Engineer: The target is a peptidyl-prolyl cis-trans isomerase from Bacteroidota, possibly just one domain, and the binder is a nanobody.

Target: MITTASGLQYKTLKEGTGDKAKSGDEVFIHETMSYRNDSLLFDSRTLPTPVKVLIGGNQAIKGVDEGLRGMQQGEIRKMIVPPALSKRSGNPTFPHPDSVLVYEVELIEIVK

Starting binder: EVQLVESGGGLVQAGGSLRLSCVASGITTGLLYMAWYRQPPGNERDWVATIIYENTYYADSVKGRFTVSRDNAKNTLYLQMNSLEPEDTATYYCWDMGRHIWGQGTLVTVSS

Structure prediction before any mutation:
């Protein structure tokens, strides 16, 4: 696991190739979102097509936006997102608002 | 506590239009992972549409006729339903994937 200055933790589960995604890139991804106990909250693979994200466009939560940077096409990253890097921290309308979120993100494509 | 309340259902003739609303009551910090489902009489609940970040996804049976959108300032999810068919008759539910809560449903009846 690598820990960034923001407190995001990640590790590569599958290597990718080619250019590295960066701020300003549009990317297509698949993602799962769960609690640390593997309680699945969402799986994008149940959708007809991958999810498009503009990196740096205030679309994904802060932790996922950071974790996408440097990913290569075909790469799969496990991301452990602390509460401060999600929209859940301190919000009583979420279950477990101060728990970490665990993402597995596959970078399908960087749109050129 | 957050509750989802659907409204806008009713009786409409085939070919007509309705706009459903799903209001998230209570304090929310955004509706990033939302979906519409429907339950036809005597049947299982079927997926209709999903909105994630800035992405929208539709079941084949509603594609081109239904549009999902949201207004985060009002904590409201919308489903615009055009060119309604009798097969669209169902109780419609909104689903908050991030909070794992369902609305109570709103009935749509499309007469031939």
């Amino acid at each position: 696991m690598i820990t960034t200055a923001s407190g995001l933790q990640y590790k590569t589960l599958k290597e990718g190739t080619g250019d590295k995604a960066k701020s300003g890139d549009e990317v297509f991804i698949h993602e799962t979102m769960s609690y640390r106990n593997d309680s699945l909250l969402f799986d994008s693979r149940t959708l007809p097509t991958p999810v498009k994200v503009l990196i740096g466009g205030n679309q994904a939560i802060k932790g996922v936006d950071e974790g996408l940077r440097g990913m290569q096409q075909g790469e799969i990253r496990k991301m452990i997102v602390p509460p401060a890097l999600s929209k859940r921290s301190g919000n009583p309308t979420f279950p477990h608002p101060d728990s970490v979120l665990v993402y597995e993100v596959e970078l399908i494509e960087i749109v050129k | 506590e957050v509750q989802l309340v659907e409204s806008g259902g009713g009786l409409v003739q085939a070919g007509g239009s309705l706009r459903l609303s799903c209001v998230a009551s209570g304090i929310t910090t955004g509706l990033l992972y939302m979906a519409w489902y429907r339950q036809p009489p005597g049947n299982e609940r079927d997926w209709v549409a999903t909105i994630i970040y800035e992405n929208t996804y539709y079941a084949d049976s509603v594609k081109g006729r239904f549009t999902v959108s949201r207004d985060n300032a009002k904590n409201t999810l919308y489903l615009q339903m055009n060119s309604l068919e009798p097969e669209d008759t169902a109780t419609y539910y909104c689903w908050d994937m991030g909070r794992h809560i369902w609305g109570q449903g709103t009935l749509v009846t499309v007469s031939s």

Where is the site?

Analyst: It spans target strands bearing E31, F42 and V51, and loops around L47, Q59, R88 and F94. Structures and binding outcomes here are all computed, not measured. Numbering is sequential along each chain, without an antibody scheme. Each variant is compared with its parent, the best design so far.

Engineer: Binder T29 in CDR1 grazes target N91 and F94. Y57 in CDR2 rests on target L47 and P48 and hydrogen-bonds to the P50 backbone. Characterise the predicted outcome of T29L with Y57W.

Analyst: Greatly improved binding, so this becomes the parent. L29 meets target P95, while W57 keeps L47 and P48, adds V51 and hydrogen-bonds to T49. Extra nonpolar contact probably helps, but neither change can be credited alone.

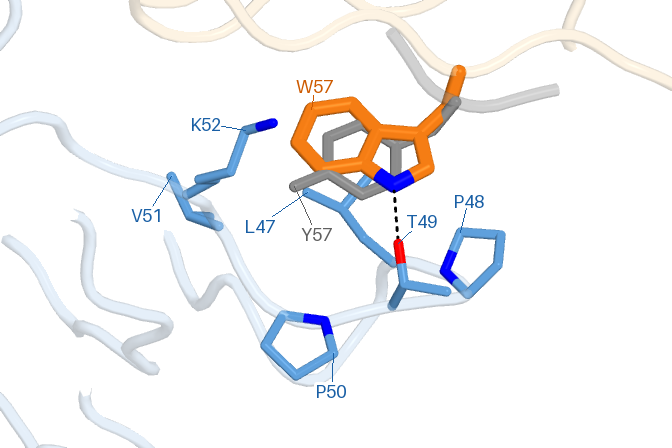
Y57W beside target L47, P48, T49 and V51, with the old side chain gray, the new one orange and target residues blue. Only one of the repeated predictions is pictured each time, with dashes for its possible hydrogen bonds; the text follows the consensus of the predictions, so the two can differ.

Engineer: In CDR1, I27 brushes target P97 and G30 brushes N91. Is the target predicted to be bound less tightly after I27Y and G30K?

Analyst: Yes, less tightly. Y27 finds no stable partner, and K30 lands near target K87, where like charges may repel.

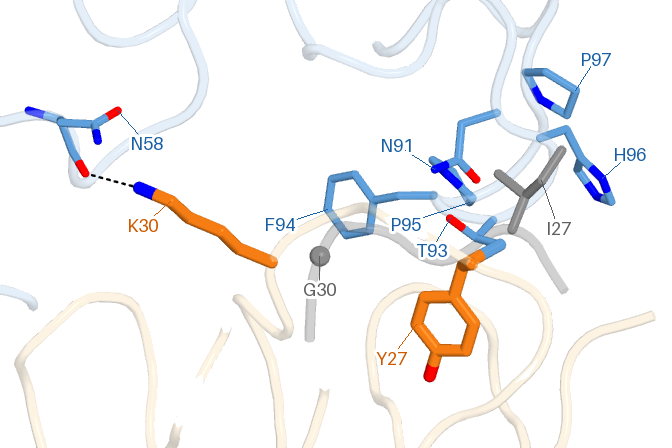
G30K and I27Y with target N91, F94, P95 and P97.

Engineer: In CDR2, Y53 hydrogen-bonds to target E31 and lies against V51, V53, Q59 and A60. E54 touches target Q59 and forms a salt bridge with R88. With Y53G and E54S, should the binder attach better?

Analyst: No, it is predicted to attach far less well, with no reliable placement. Removing both the ring and the charge may leave the loop too little to hold.

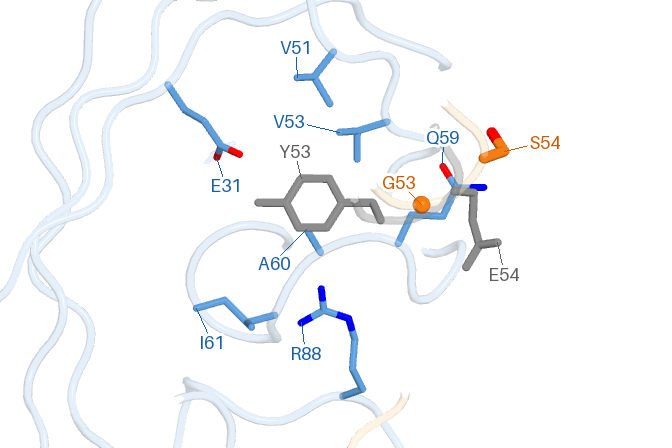
Y53G and E54S with target E31, V51, Q59 and R88.

Engineer: Y33 in CDR1 hydrogen-bonds to target E31 and Y103 and touches M33 and F42. H100 in CDR3 lies on target L41 and bonds to its backbone. Does Y33F with H100N bind more tightly or more loosely?

Analyst: Far more loosely, in the prediction. F33 keeps the M33 and F42 contacts but has no hydroxyl to bond with, and N100 holds nothing steadily. Either loss could be responsible.

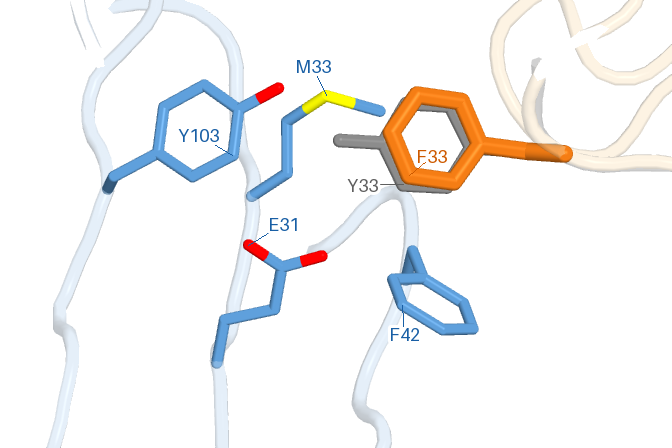
Y33F with target E31, M33, F42 and Y103.

Engineer: What is the predicted outcome of Y53L alone, replacing the ring that bonds to target E31?

Analyst: Severely impaired binding. The binder shifts, and L53 touches only target Q59. A hydrophobic side chain by itself appears insufficient.

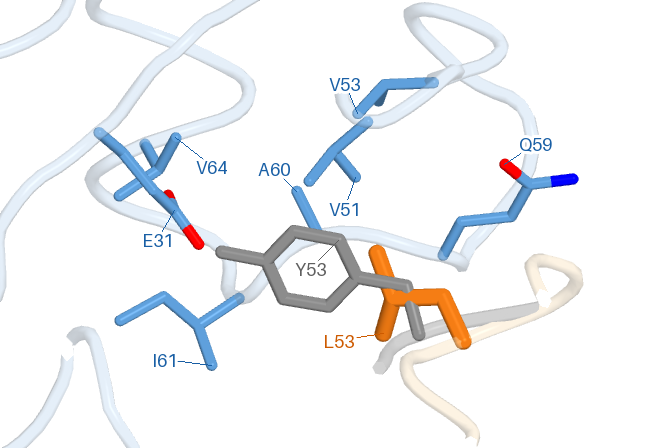
Y53L with target E31, V51, V53 and Q59.

Engineer: N55 in CDR2 contacts target V51 and K52, hydrogen-bonding to the K52 backbone. Is a looser hold expected after N55V?

Analyst: Yes, much looser, and the model finds no convincing arrangement. Valine's side chain cannot hydrogen-bond, and its branching may also strain the loop.

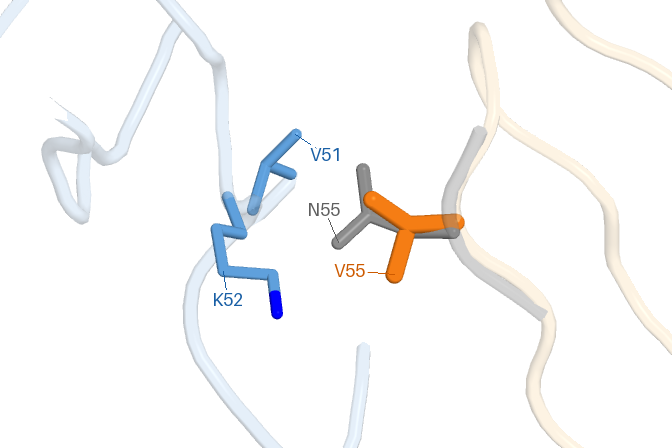
N55V laid onto the parent's pose, beside target V51 and K52.

Engineer: Binder Y33 and Y53 both bond to target E31. Does the binder attach better with Y33D and Y53R?

Analyst: No, predicted attachment is far poorer, and its position is uncertain. Both rings are gone, and aspartate would plausibly be unwelcome near acidic E31.

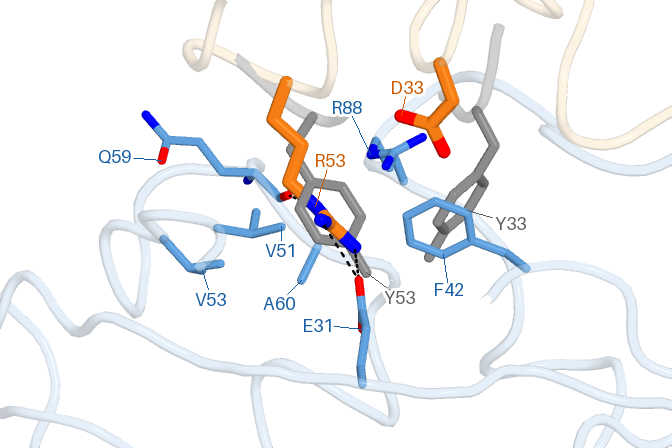
Y53R and Y33D with target E31, F42, V51 and Q59.

Engineer: Binder L29 sits on target P95, and E54 pairs with target R88. Is L29I with E54R tighter or looser?

Analyst: Neither; it is predicted to bind about as well, and the parent stays. I29 only skims target P92 and T93, while R54 keeps Q59 without the salt bridge. That bridge seems dispensable, unless the changes offset each other.

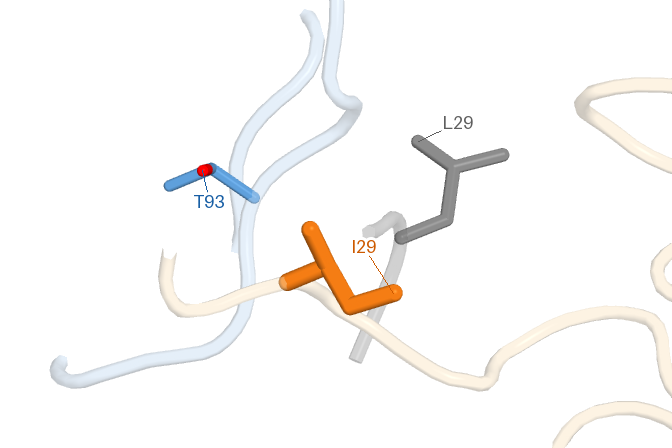
L29I near target T93, with the old binder laid onto the new pose.

Engineer: T50 in CDR2 rests on target L47. Characterise the expected effect of T50L.

Analyst: Impaired binding. L50 hardly reaches L47, and binder W57 loses target V51, though I52 gains it. Leucine's shape may fit poorly here.

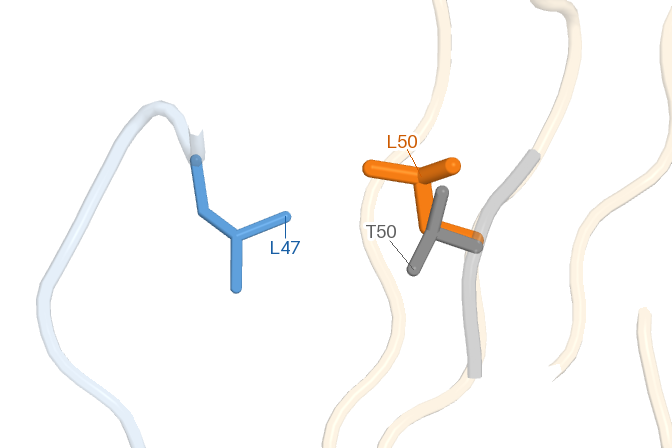
T50L beside target L47.

Engineer: L32 in CDR1 leans on target R88. Will the target be held less tightly after L32F?

Analyst: Yes, less tightly as modelled. Yet F32 touches target I61 and F94 as well as R88, so the contacts don't explain the decline.

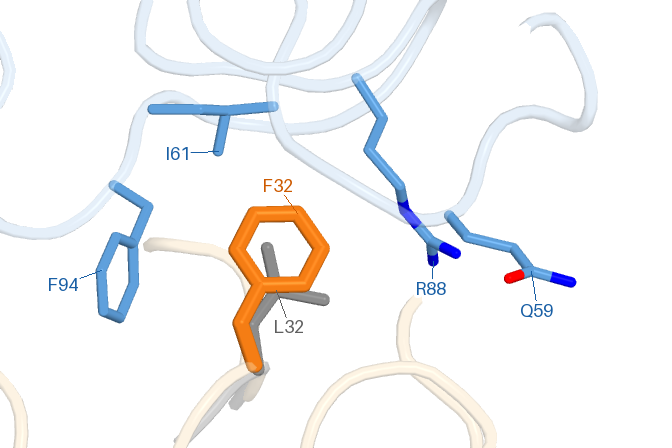
L32F with target I61, R88 and F94.

Engineer: Binder W57 covers target L47, P48 and V51 and bonds to T49. Does W57F attach better?

Analyst: No, about as before in the prediction, so W57 stays. F57 covers the same residues without the hydrogen bond, suggesting that ring packing matters more.

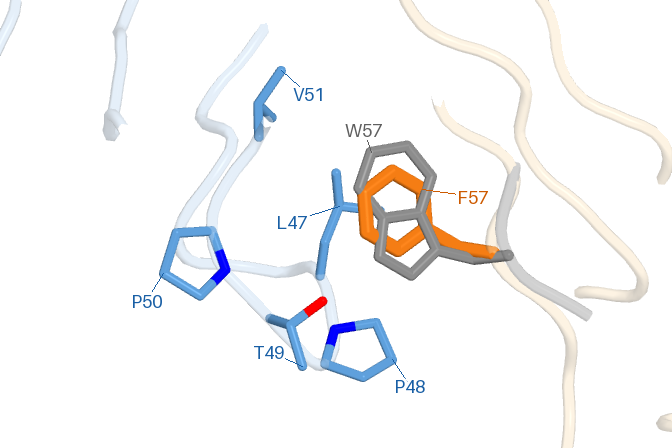
W57F with target L47, P48, T49 and V51.

Engineer: I52 in CDR2 presses against target F42. Is I52S expected to bind more tightly or more loosely?

Analyst: More loosely. S52 makes no lasting contact, and binder Y33 loses its bond to target Y103. Isoleucine's nonpolar bulk probably both covers F42 and steadies nearby residues.

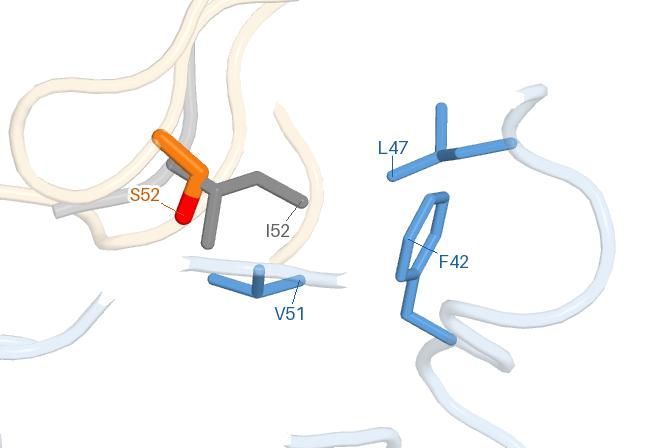
I52S with target F42, L47 and V51.

Engineer: What is predicted for Y53N, putting an amide in place of the ring between target E31 and V51?

Analyst: Greatly impaired binding, with no trustworthy pose. Asparagine can hydrogen-bond but probably lacks tyrosine's reach and flat surface.

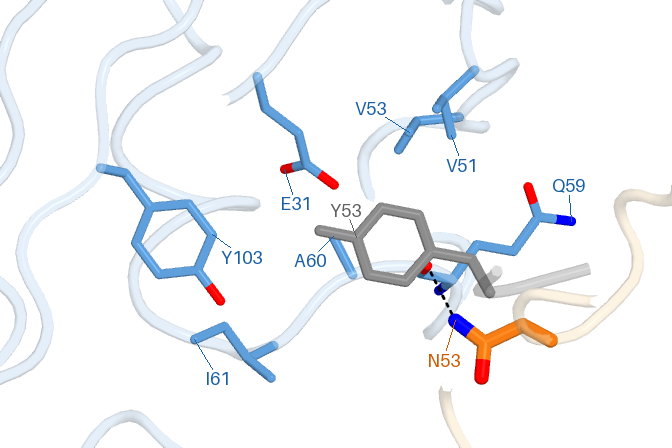
Y53N with target E31, V51, V53 and Q59.

Engineer: M97 in CDR3 lies against target F42. Is binding predicted to be less tight after M97Y?

Analyst: No, tighter, and this becomes the parent. Y97 has the same partner, so the contacts alone give no reason, though a ring may suit F42 better than flexible methionine.

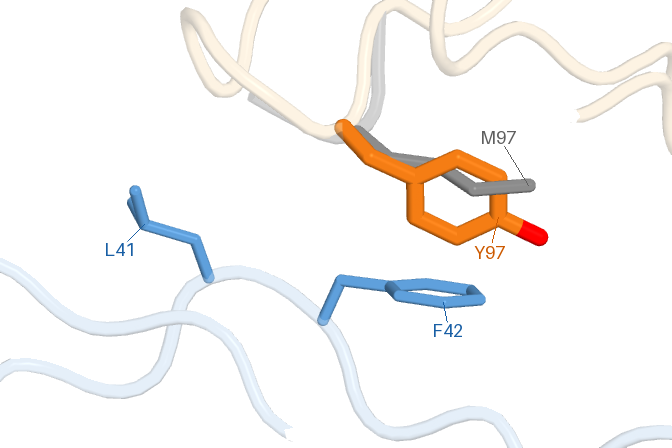
M97Y beside target L41 and F42.

Engineer: Binder Y33 still bonds to target E31 and Y103, and G98 in CDR3 lightly touches target M33, Y35, L41, F94 and P95. Does Y33F with G98A attach better?

Analyst: No, it is predicted to attach much less well. A98 settles on target F94, and F33 again loses both bonds. That recurring loss implicates the hydroxyl, although Y33F never appears alone.

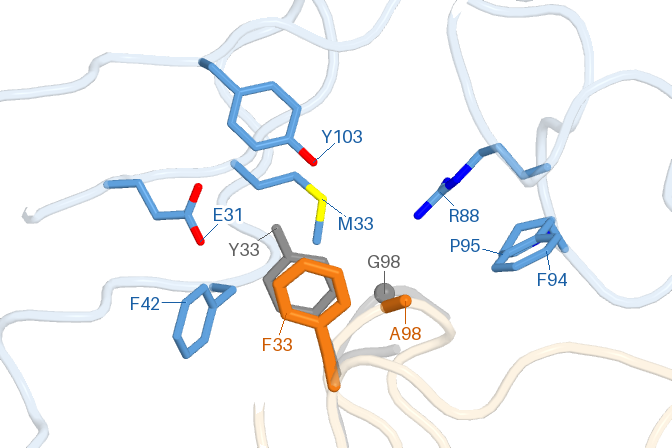
Y33F and G98A with target E31, F42, F94 and Y103.

Engineer: Is Y53R alone, replacing the tyrosine bonded to target E31, tighter or looser?

Analyst: Much looser, by prediction. R53 forms a salt bridge with E31 and bonds to the target Q59 backbone, but leaves V51, V53 and A60. Charge pairing apparently cannot replace the ring's fit.

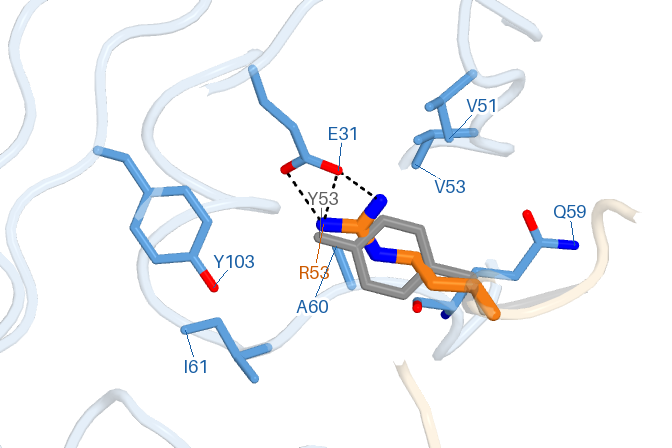
Y53R with target E31, V51, V53 and Q59.

Engineer: Binder T50 touches target L47, and Y97 touches target F42. Characterise the predicted outcome of T50Y with Y97W.

Analyst: Improved binding, and both changes are kept. Y50 spans target L47 and P48, and W97 stays on F42. Binder I27 gains target F94 and P95, and L29 gains M33, while some other contacts lapse. Broad rings may cover these surfaces better, but their separate contributions are unknown.

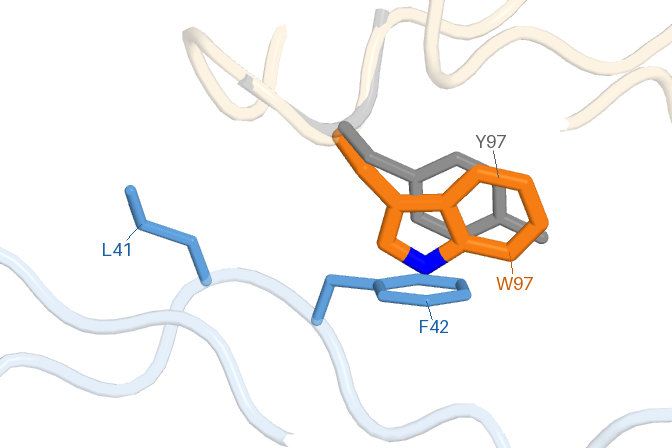
Y97W beside target L41 and F42.

Engineer: Which design is best overall?

Analyst: That variant, carrying T29L, T50Y, Y57W and M97W relative to the start. It is predicted to bind far better than the starting binder, with a confidently modelled interface.

Final binder: EVQLVESGGGLVQAGGSLRLSCVASGITLGLLYMAWYRQPPGNERDWVAYIIYENTWYADSVKGRFTVSRDNAKNTLYLQMNSLEPEDTATYYCWDWGRHIWGQGTLVTVSS

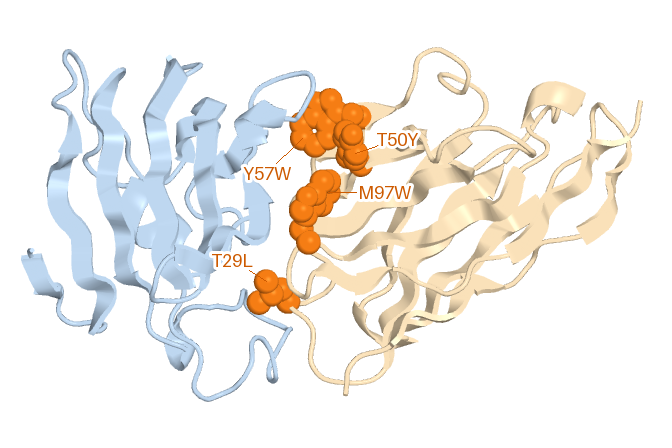
The whole final complex, with the target pale blue, the binder pale orange and side chains differing from the start as orange spheres.

Engineer: What does this target want from a binder?

Analyst: The predictions favor tyrosines at binder positions 33 and 53, bonding to target E31 while their rings cover nearby nonpolar residues. The evidence is firmest at 53, where leucine, asparagine and arginine each fare far worse. They also favor asparagine at 55 against the target K52 backbone, isoleucine at 52 and an aromatic at 97 against target F42, and a ring at 57 over target L47 and P48. Binder L29, Y50, G98 and H100 belong to the best design, but their individual worth is unresolved.

The predictions argue against shrinking the anchoring side chains or removing their hydroxyls, against leucine at 50 or phenylalanine at 32, and tentatively against positive charge near target K87.